# An antibody Fv against a TusA-related sulfurtransferase

The binder covers a largely helical surface of its target, a TusA-related sulfurtransferase from Gammaproteobacteria. Charged and nonpolar side chains mingle along a central helix, flanked by loops and the edge of a sheet. All structures and changes in binding described here come from computation, and none has been checked by experiment.

The target sequence: MQHTPTETEITELLDASGLSCPLPLLKAKQALSQMAPGEVLKVIATDAGSVRDFRVYVDNSDHEMVDSFTEGECYIHIIRRGKVMQKGSKSLNA

The starting Fv: VH: QVQLQQSGAELMKPGASVKISCKATGYTFTSDYMEWVKQRPGHGLEWIGEIDPEKGITHYNEKFKGKATFTADKSSNTAYMQLSSLTSEDSAVYYCARLVVKKYSLSFYWGQGTSVTVSS VL: DIKMTQSPSSMYASLGERVTITCKASQDVLGLLNWFQQKPGKSPKTLIYRADSLEDGVPSRFSGSGSGQDYSLTISSLEYEDMGIYYCLQLVSSPQTFGSGTKLEIK

Numbering runs sequentially along each chain. Binder residues are labelled heavy or light, and unlabelled residues belong to the target. Each step is compared with the working design, the best up to that point.

## 1. Heavy V101Q and light G31Y

With heavy V101Q and light G31Y, the variant comes out far behind in the prediction. Heavy V101, in CDR-H3, originally rests against R55, while light G31 has no lasting contact. The variant cannot be placed reliably on the target, so neither larger side chain can be singled out. The starting Fv remains the working design.

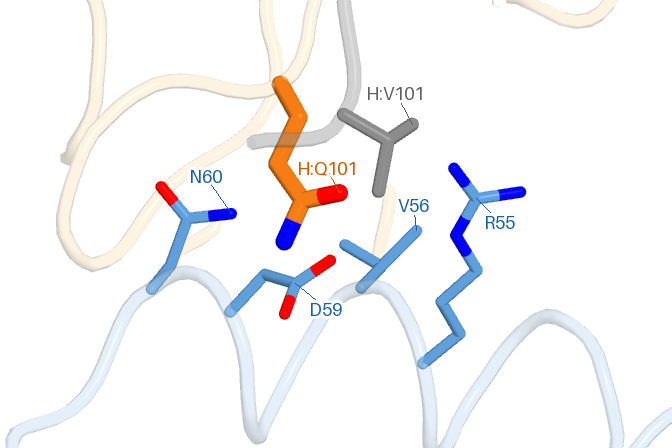
Heavy V101Q laid onto the earlier pose near R55, V56, D59 and N60, with the old side chain gray, the new one orange and target residues blue. In every panel, a dashed line is a polar contact in that particular model; some don't hold up in repeat predictions, and the text doesn't count them.

## 2. Light V92L and S93P

Light V92L and S93P together make predicted binding stronger. In CDR-L3, the valine only grazes L25 and D53, whereas leucine settles against both and reaches V56 and Y57, plausibly filling a largely nonpolar patch. Proline keeps the serine's contact with P22 and may stiffen the loop. Elsewhere, heavy K55 gains a hydrogen bond to the S68 backbone. Both substitutions enter the working design.

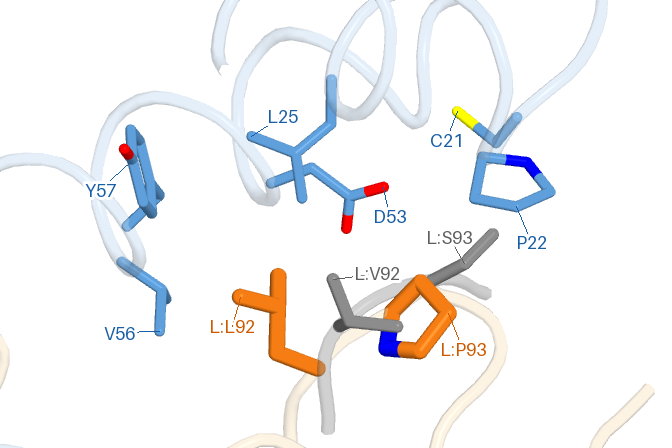
Light V92L and S93P beside P22, L25, D53, V56 and Y57.

## 3. Heavy Y33F and light Q96E

The pairing of heavy Y33F and light Q96E comes out ahead in the prediction. Without its hydroxyl, the CDR-H1 ring still lies against R52 and R55 and adds nonpolar V51. The new glutamate turns a simple contact with R52 into a salt bridge, and heavy E35 now pairs with that arginine too. Either substitution could be responsible, and both are carried forward.

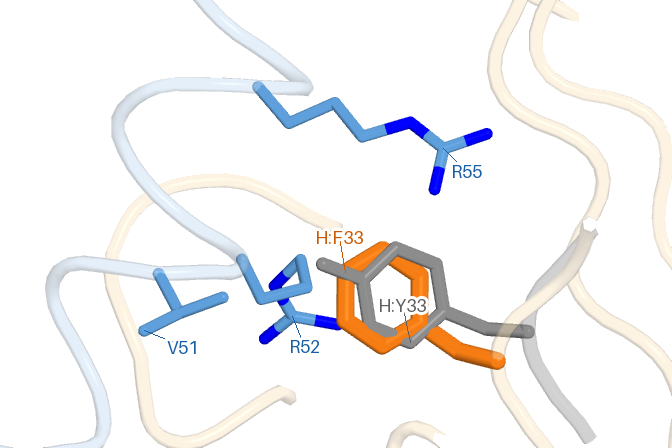
Heavy Y33F with V51, R52 and R55.

## 4. Heavy V101A and light L32T

Heavy V101A with light L32T gives weaker predicted binding. Alanine still meets R55 but gives up the valine's contacts with V56 and D59. Threonine leaves N60 for the target's L92, and the heavy E35 salt bridge disappears. New light-chain contacts with K90 apparently do not compensate, and the pair is dropped.

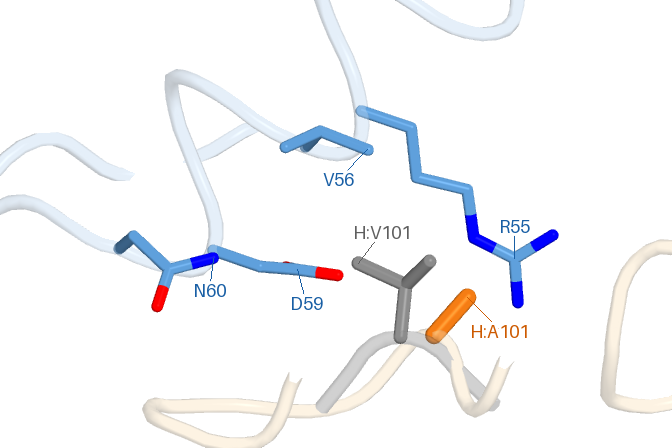
Heavy V101A near R55, V56, D59 and N60.

## 5. Heavy H59Y and light R50E

Heavy H59Y and light R50E put the variant behind in the prediction. Tyrosine trades the histidine's contacts with A48 and G49 for R52. Glutamate keeps a hydrogen bond to N60 and adds a salt bridge with K87. However, the pose shifts and heavy F33 loses V51 and R52, which may outweigh the gains. Neither is kept.

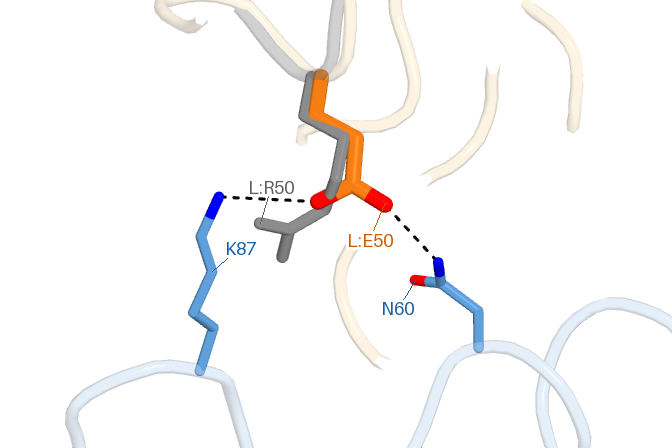
Light R50E near N60 and K87, with the old binder laid onto the new pose.

## 6. Heavy I57K and light S94H

Predicted binding is much weaker with heavy I57K and light S94H. The CDR-H2 isoleucine nestles against V51 and Y75, a nonpolar site that charged lysine fails to hold. Histidine touches R52 but lacks the serine's hydrogen bonds to R52 and D53. The pose moves, the heavy E35 salt bridge breaks, and the working design stands.

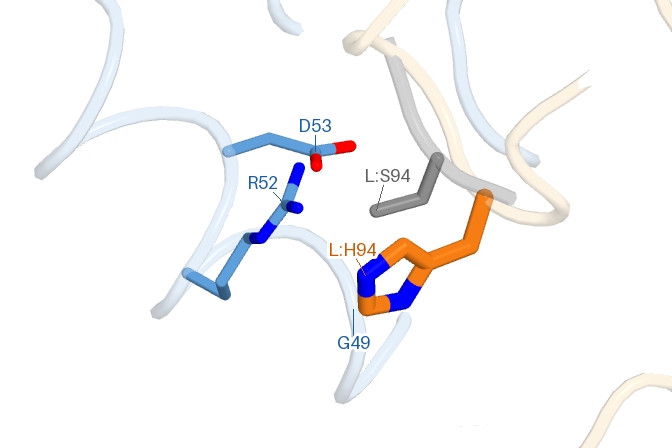
Light S94H beside G49, R52 and D53.

## 7. Heavy E50A

Heavy E50A comes out ahead in the prediction. It removes a salt bridge with R52, which alanine scarcely reaches. Since heavy E35 and light E96 already pair with that arginine, another carboxylate may bring more repulsion and desolvation cost than benefit. Backbone hydrogen bonds also appear from light L91 to R52 and from heavy S105 to N60. The alanine joins the working design.

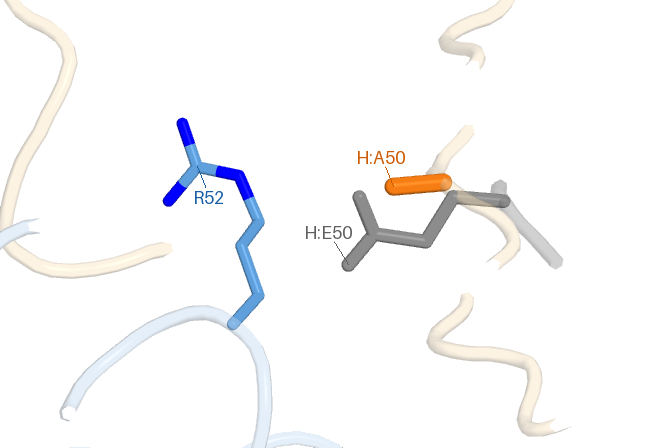
Heavy E50A next to R52.

## 8. Light L91K

Light L91K leaves predicted binding about the same. Lysine brings a positive charge close to R52 but preserves the hydrogen bond to it. That bond uses the binder's backbone, which may explain the tolerance. Leucine is retained.

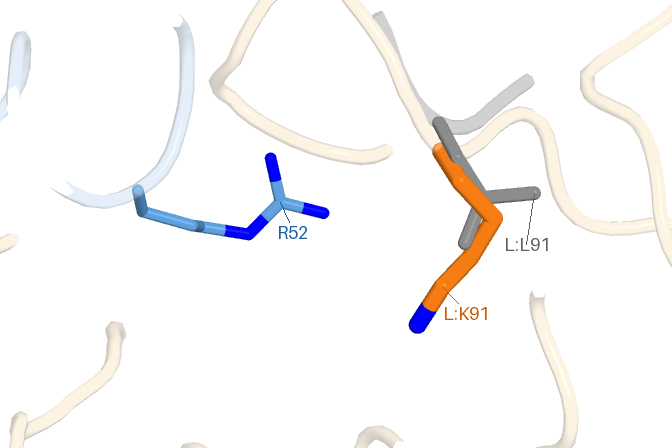
Light L91K next to R52.

## 9. Heavy T58I

Heavy T58I comes out roughly level in the prediction. Threonine and isoleucine alike only brush A48, so the added nonpolar surface probably has little to bury itself against. The working design is unchanged.

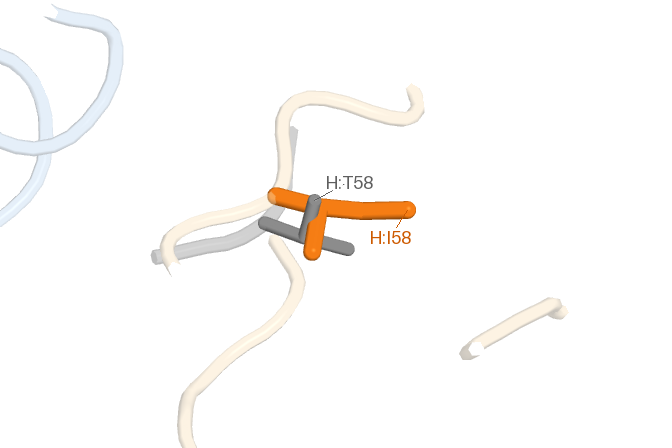
Heavy T58I, with no target residue close enough to be drawn.

## 10. Heavy K55L and Y104F

Combining heavy K55L and Y104F makes predicted binding weaker. Leucine cannot replace the lysine's hydrogen bond to the S68 backbone. Phenylalanine keeps the contacts with D59, N60 and S61 but, lacking a hydroxyl, loses the bonds to the backbone of S61 and D62. Either polar loss could matter, and both substitutions are set aside.

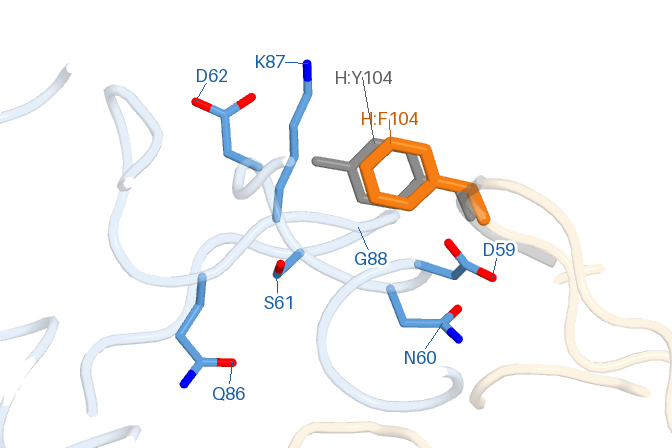
Heavy Y104F near D59, N60, S61 and D62.

## 11. Heavy E35P and light L30F

Heavy E35P with light L30F falls far behind in the prediction. Phenylalanine lies against K29 and the target's L92, where leucine makes only glancing contact with K29 and G88. Proline, however, removes the salt bridge with R52 and may distort its own strand, while heavy F33 loses V51. Neither is adopted.

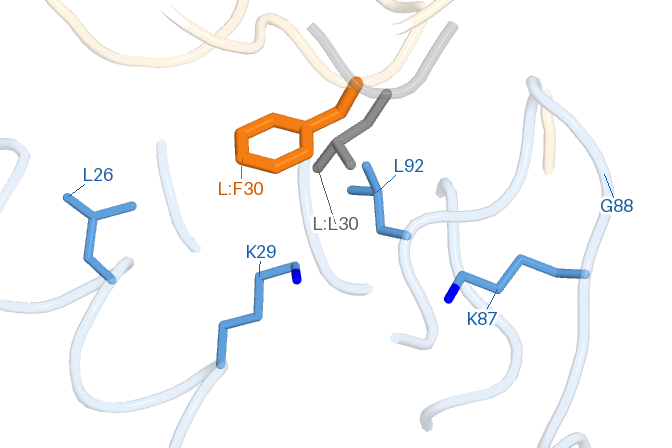
Light L30F near the target's L26, K29, G88 and L92.

## 12. Light G31D and D52F

Predicted binding is essentially unchanged by light G31D and D52F. The original residues skim the target's tail around G88, S89 and K90, and their replacements make no lasting contact. This fringe seems to contribute little, and the working design stays.

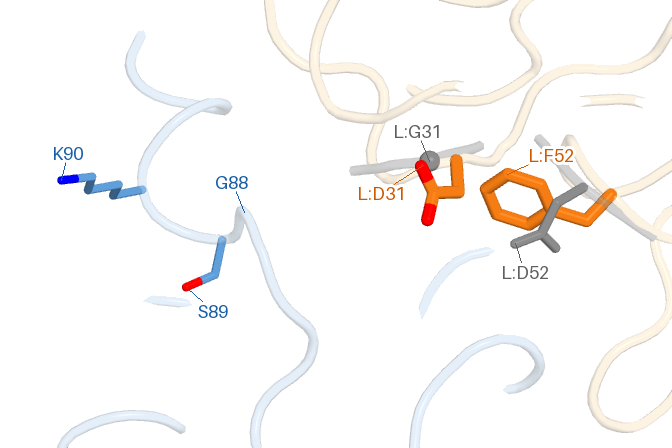
Light G31D and D52F near G88, S89 and K90.

## 13. Heavy E35N and light L91F

Heavy E35N and light L91F give much weaker predicted binding. Neutral asparagine loses the salt bridge with R52, while phenylalanine keeps the backbone bond to it. Together with step 11, this points to the missing charge, although the bulky ring may share the cost. The pair is discarded.

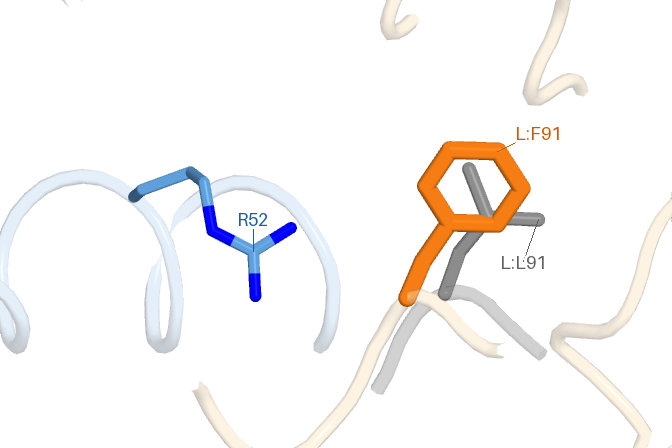
Light L91F next to R52.

## 14. Heavy F33W and K102Y

With heavy F33W and K102Y, the variant is far behind in the prediction. Tryptophan retains V51 and R52 but loses R55, and heavy I57 parts from Y75. Tyrosine, like the lysine before it, hardly meets D59. The larger indole may fit poorly, though its effect is not isolated. Neither goes forward.

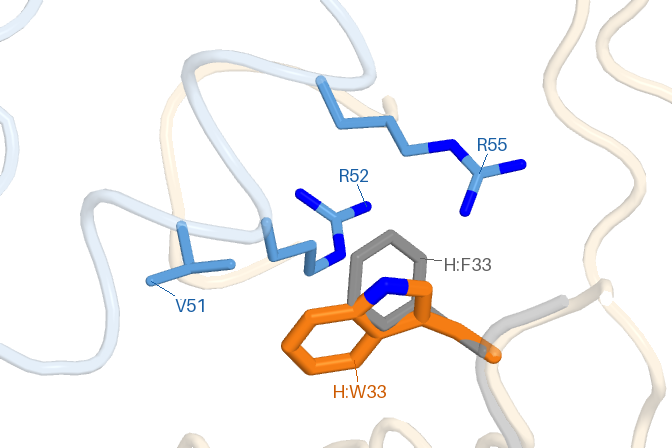
Heavy F33W with V51, R52 and R55.

## 15. Light L91I and L92M

Light L91I and L92M yield weaker predicted binding. Isoleucine keeps the backbone bond to R52 and adds V56, while methionine touches the same residues as leucine. Heavy I57 loses A48 and heavy S105 its bond to N60, but light S94 gains hydrogen bonds. The contacts offer no clear explanation, and both leucines stay.

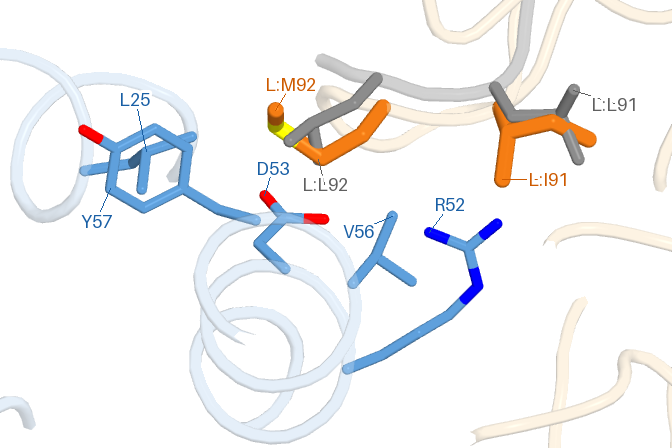
Light L91I and L92M with L25, R52, D53, V56 and Y57.

## 16. Heavy K103Y

Heavy K103Y alone makes predicted binding much weaker. The CDR-H3 lysine lies along D59 and hydrogen-bonds to the backbone of V58, S61 and H63, where the helix ends. Exposed carbonyls at such a site suit an ammonium group. Tyrosine merely grazes D59 and S61, and the lost network probably explains the drop. Lysine is kept.

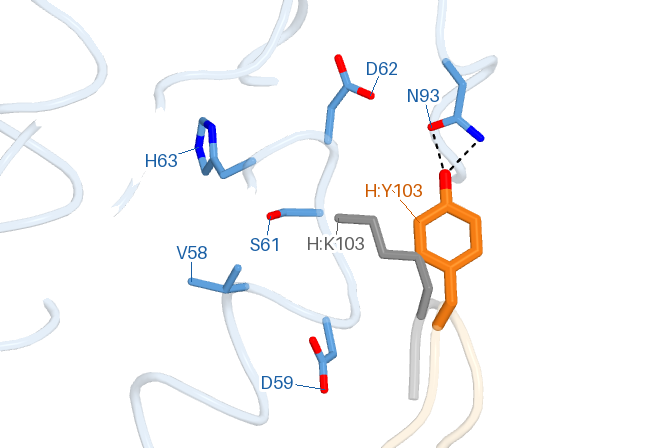
Heavy K103Y near V58, D59, S61 and H63.

## 17. Heavy K55I

Heavy K55I comes out behind in the prediction. Like leucine in step 10, isoleucine loses the hydrogen bond to the S68 backbone and finds no steady contact in its place. This strand appears to favor a long hydrogen-bond donor, and the lysine stays.

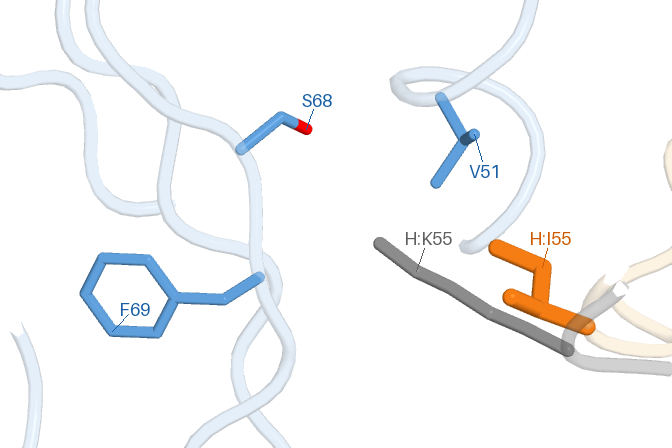
Heavy K55I near V51, S68 and F69.

## 18. Light R50E and S94H

Light R50E with S94H leaves predicted binding much weaker. Glutamate exchanges the arginine's contacts with N60 and S89 for a salt bridge with K87. Histidine still hydrogen-bonds to D53 and adds C21 and G49, while heavy I57 loses A48 and heavy S105 loses N60. These contacts do not readily explain so large a fall. Each substitution also appears in an earlier losing pair, but neither is tested alone, and neither is kept.

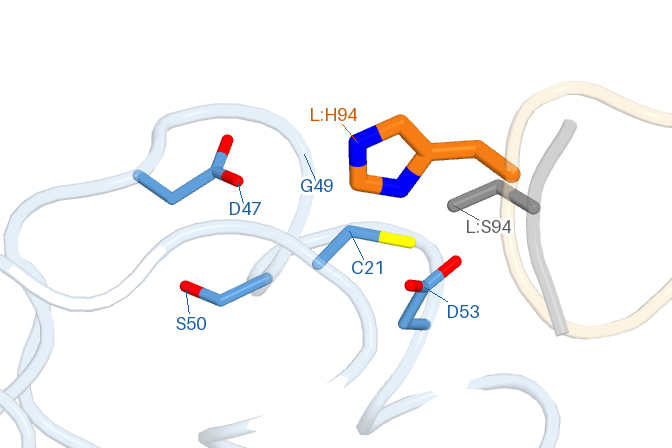
Light S94H near C21, G49 and D53.

## What the target wants from a binder

The best design is the one from step 7, carrying heavy Y33F and E50A with light V92L, S93P and Q96E. Its modelled interface is confident, and its predicted binding is much stronger than that of the starting Fv.

The final sequence: VH: QVQLQQSGAELMKPGASVKISCKATGYTFTSDFMEWVKQRPGHGLEWIGAIDPEKGITHYNEKFKGKATFTADKSSNTAYMQLSSLTSEDSAVYYCARLVVKKYSLSFYWGQGTSVTVSS VL: DIKMTQSPSSMYASLGERVTITCKASQDVLGLLNWFQQKPGKSPKTLIYRADSLEDGVPSRFSGSGSGQDYSLTISSLEYEDMGIYYCLQLLPSPETFGSGTKLEIK

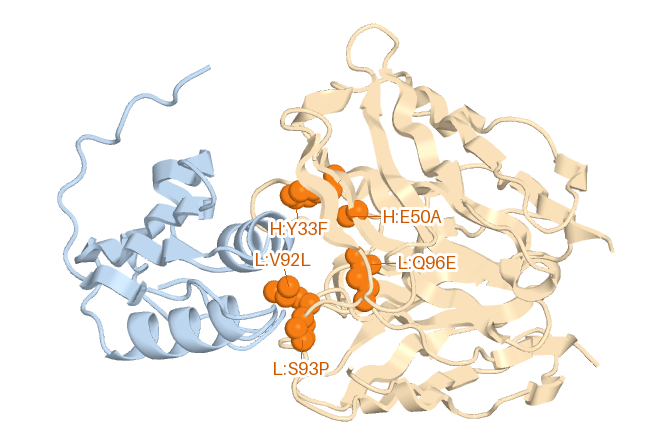
The final complex, with the target pale blue, the binder pale orange and side chains that differ from the start as orange spheres.

The predictions favor acidic partners for R52 at heavy 35 and light 96, with a small neutral residue at heavy 50. They favor lysines at heavy 103 and 55, reaching the target's backbone at the helix end and at S68, and probably the tyrosine hydroxyl at heavy 104.

Nonpolar contacts complete the fit, though the evidence comes from paired substitutions. The preferred set is phenylalanine at heavy 33 over V51, R52 and R55, isoleucine at heavy 57 by V51 and Y75, and valine at heavy 101 against R55. On the light chain, it is leucine at 92 against L25, V56 and Y57, and proline at 93 beside P22.

The predictions argue against replacing either lysine with a hydrophobic residue or restoring the acid at heavy 50. Less directly, they warn against removing the charge at heavy 35, enlarging the ring at heavy 33, or replacing light R50 with glutamate or light S94 with histidine. The substitutions tried at heavy 58 and light 52, on the rim, bring no predicted gain.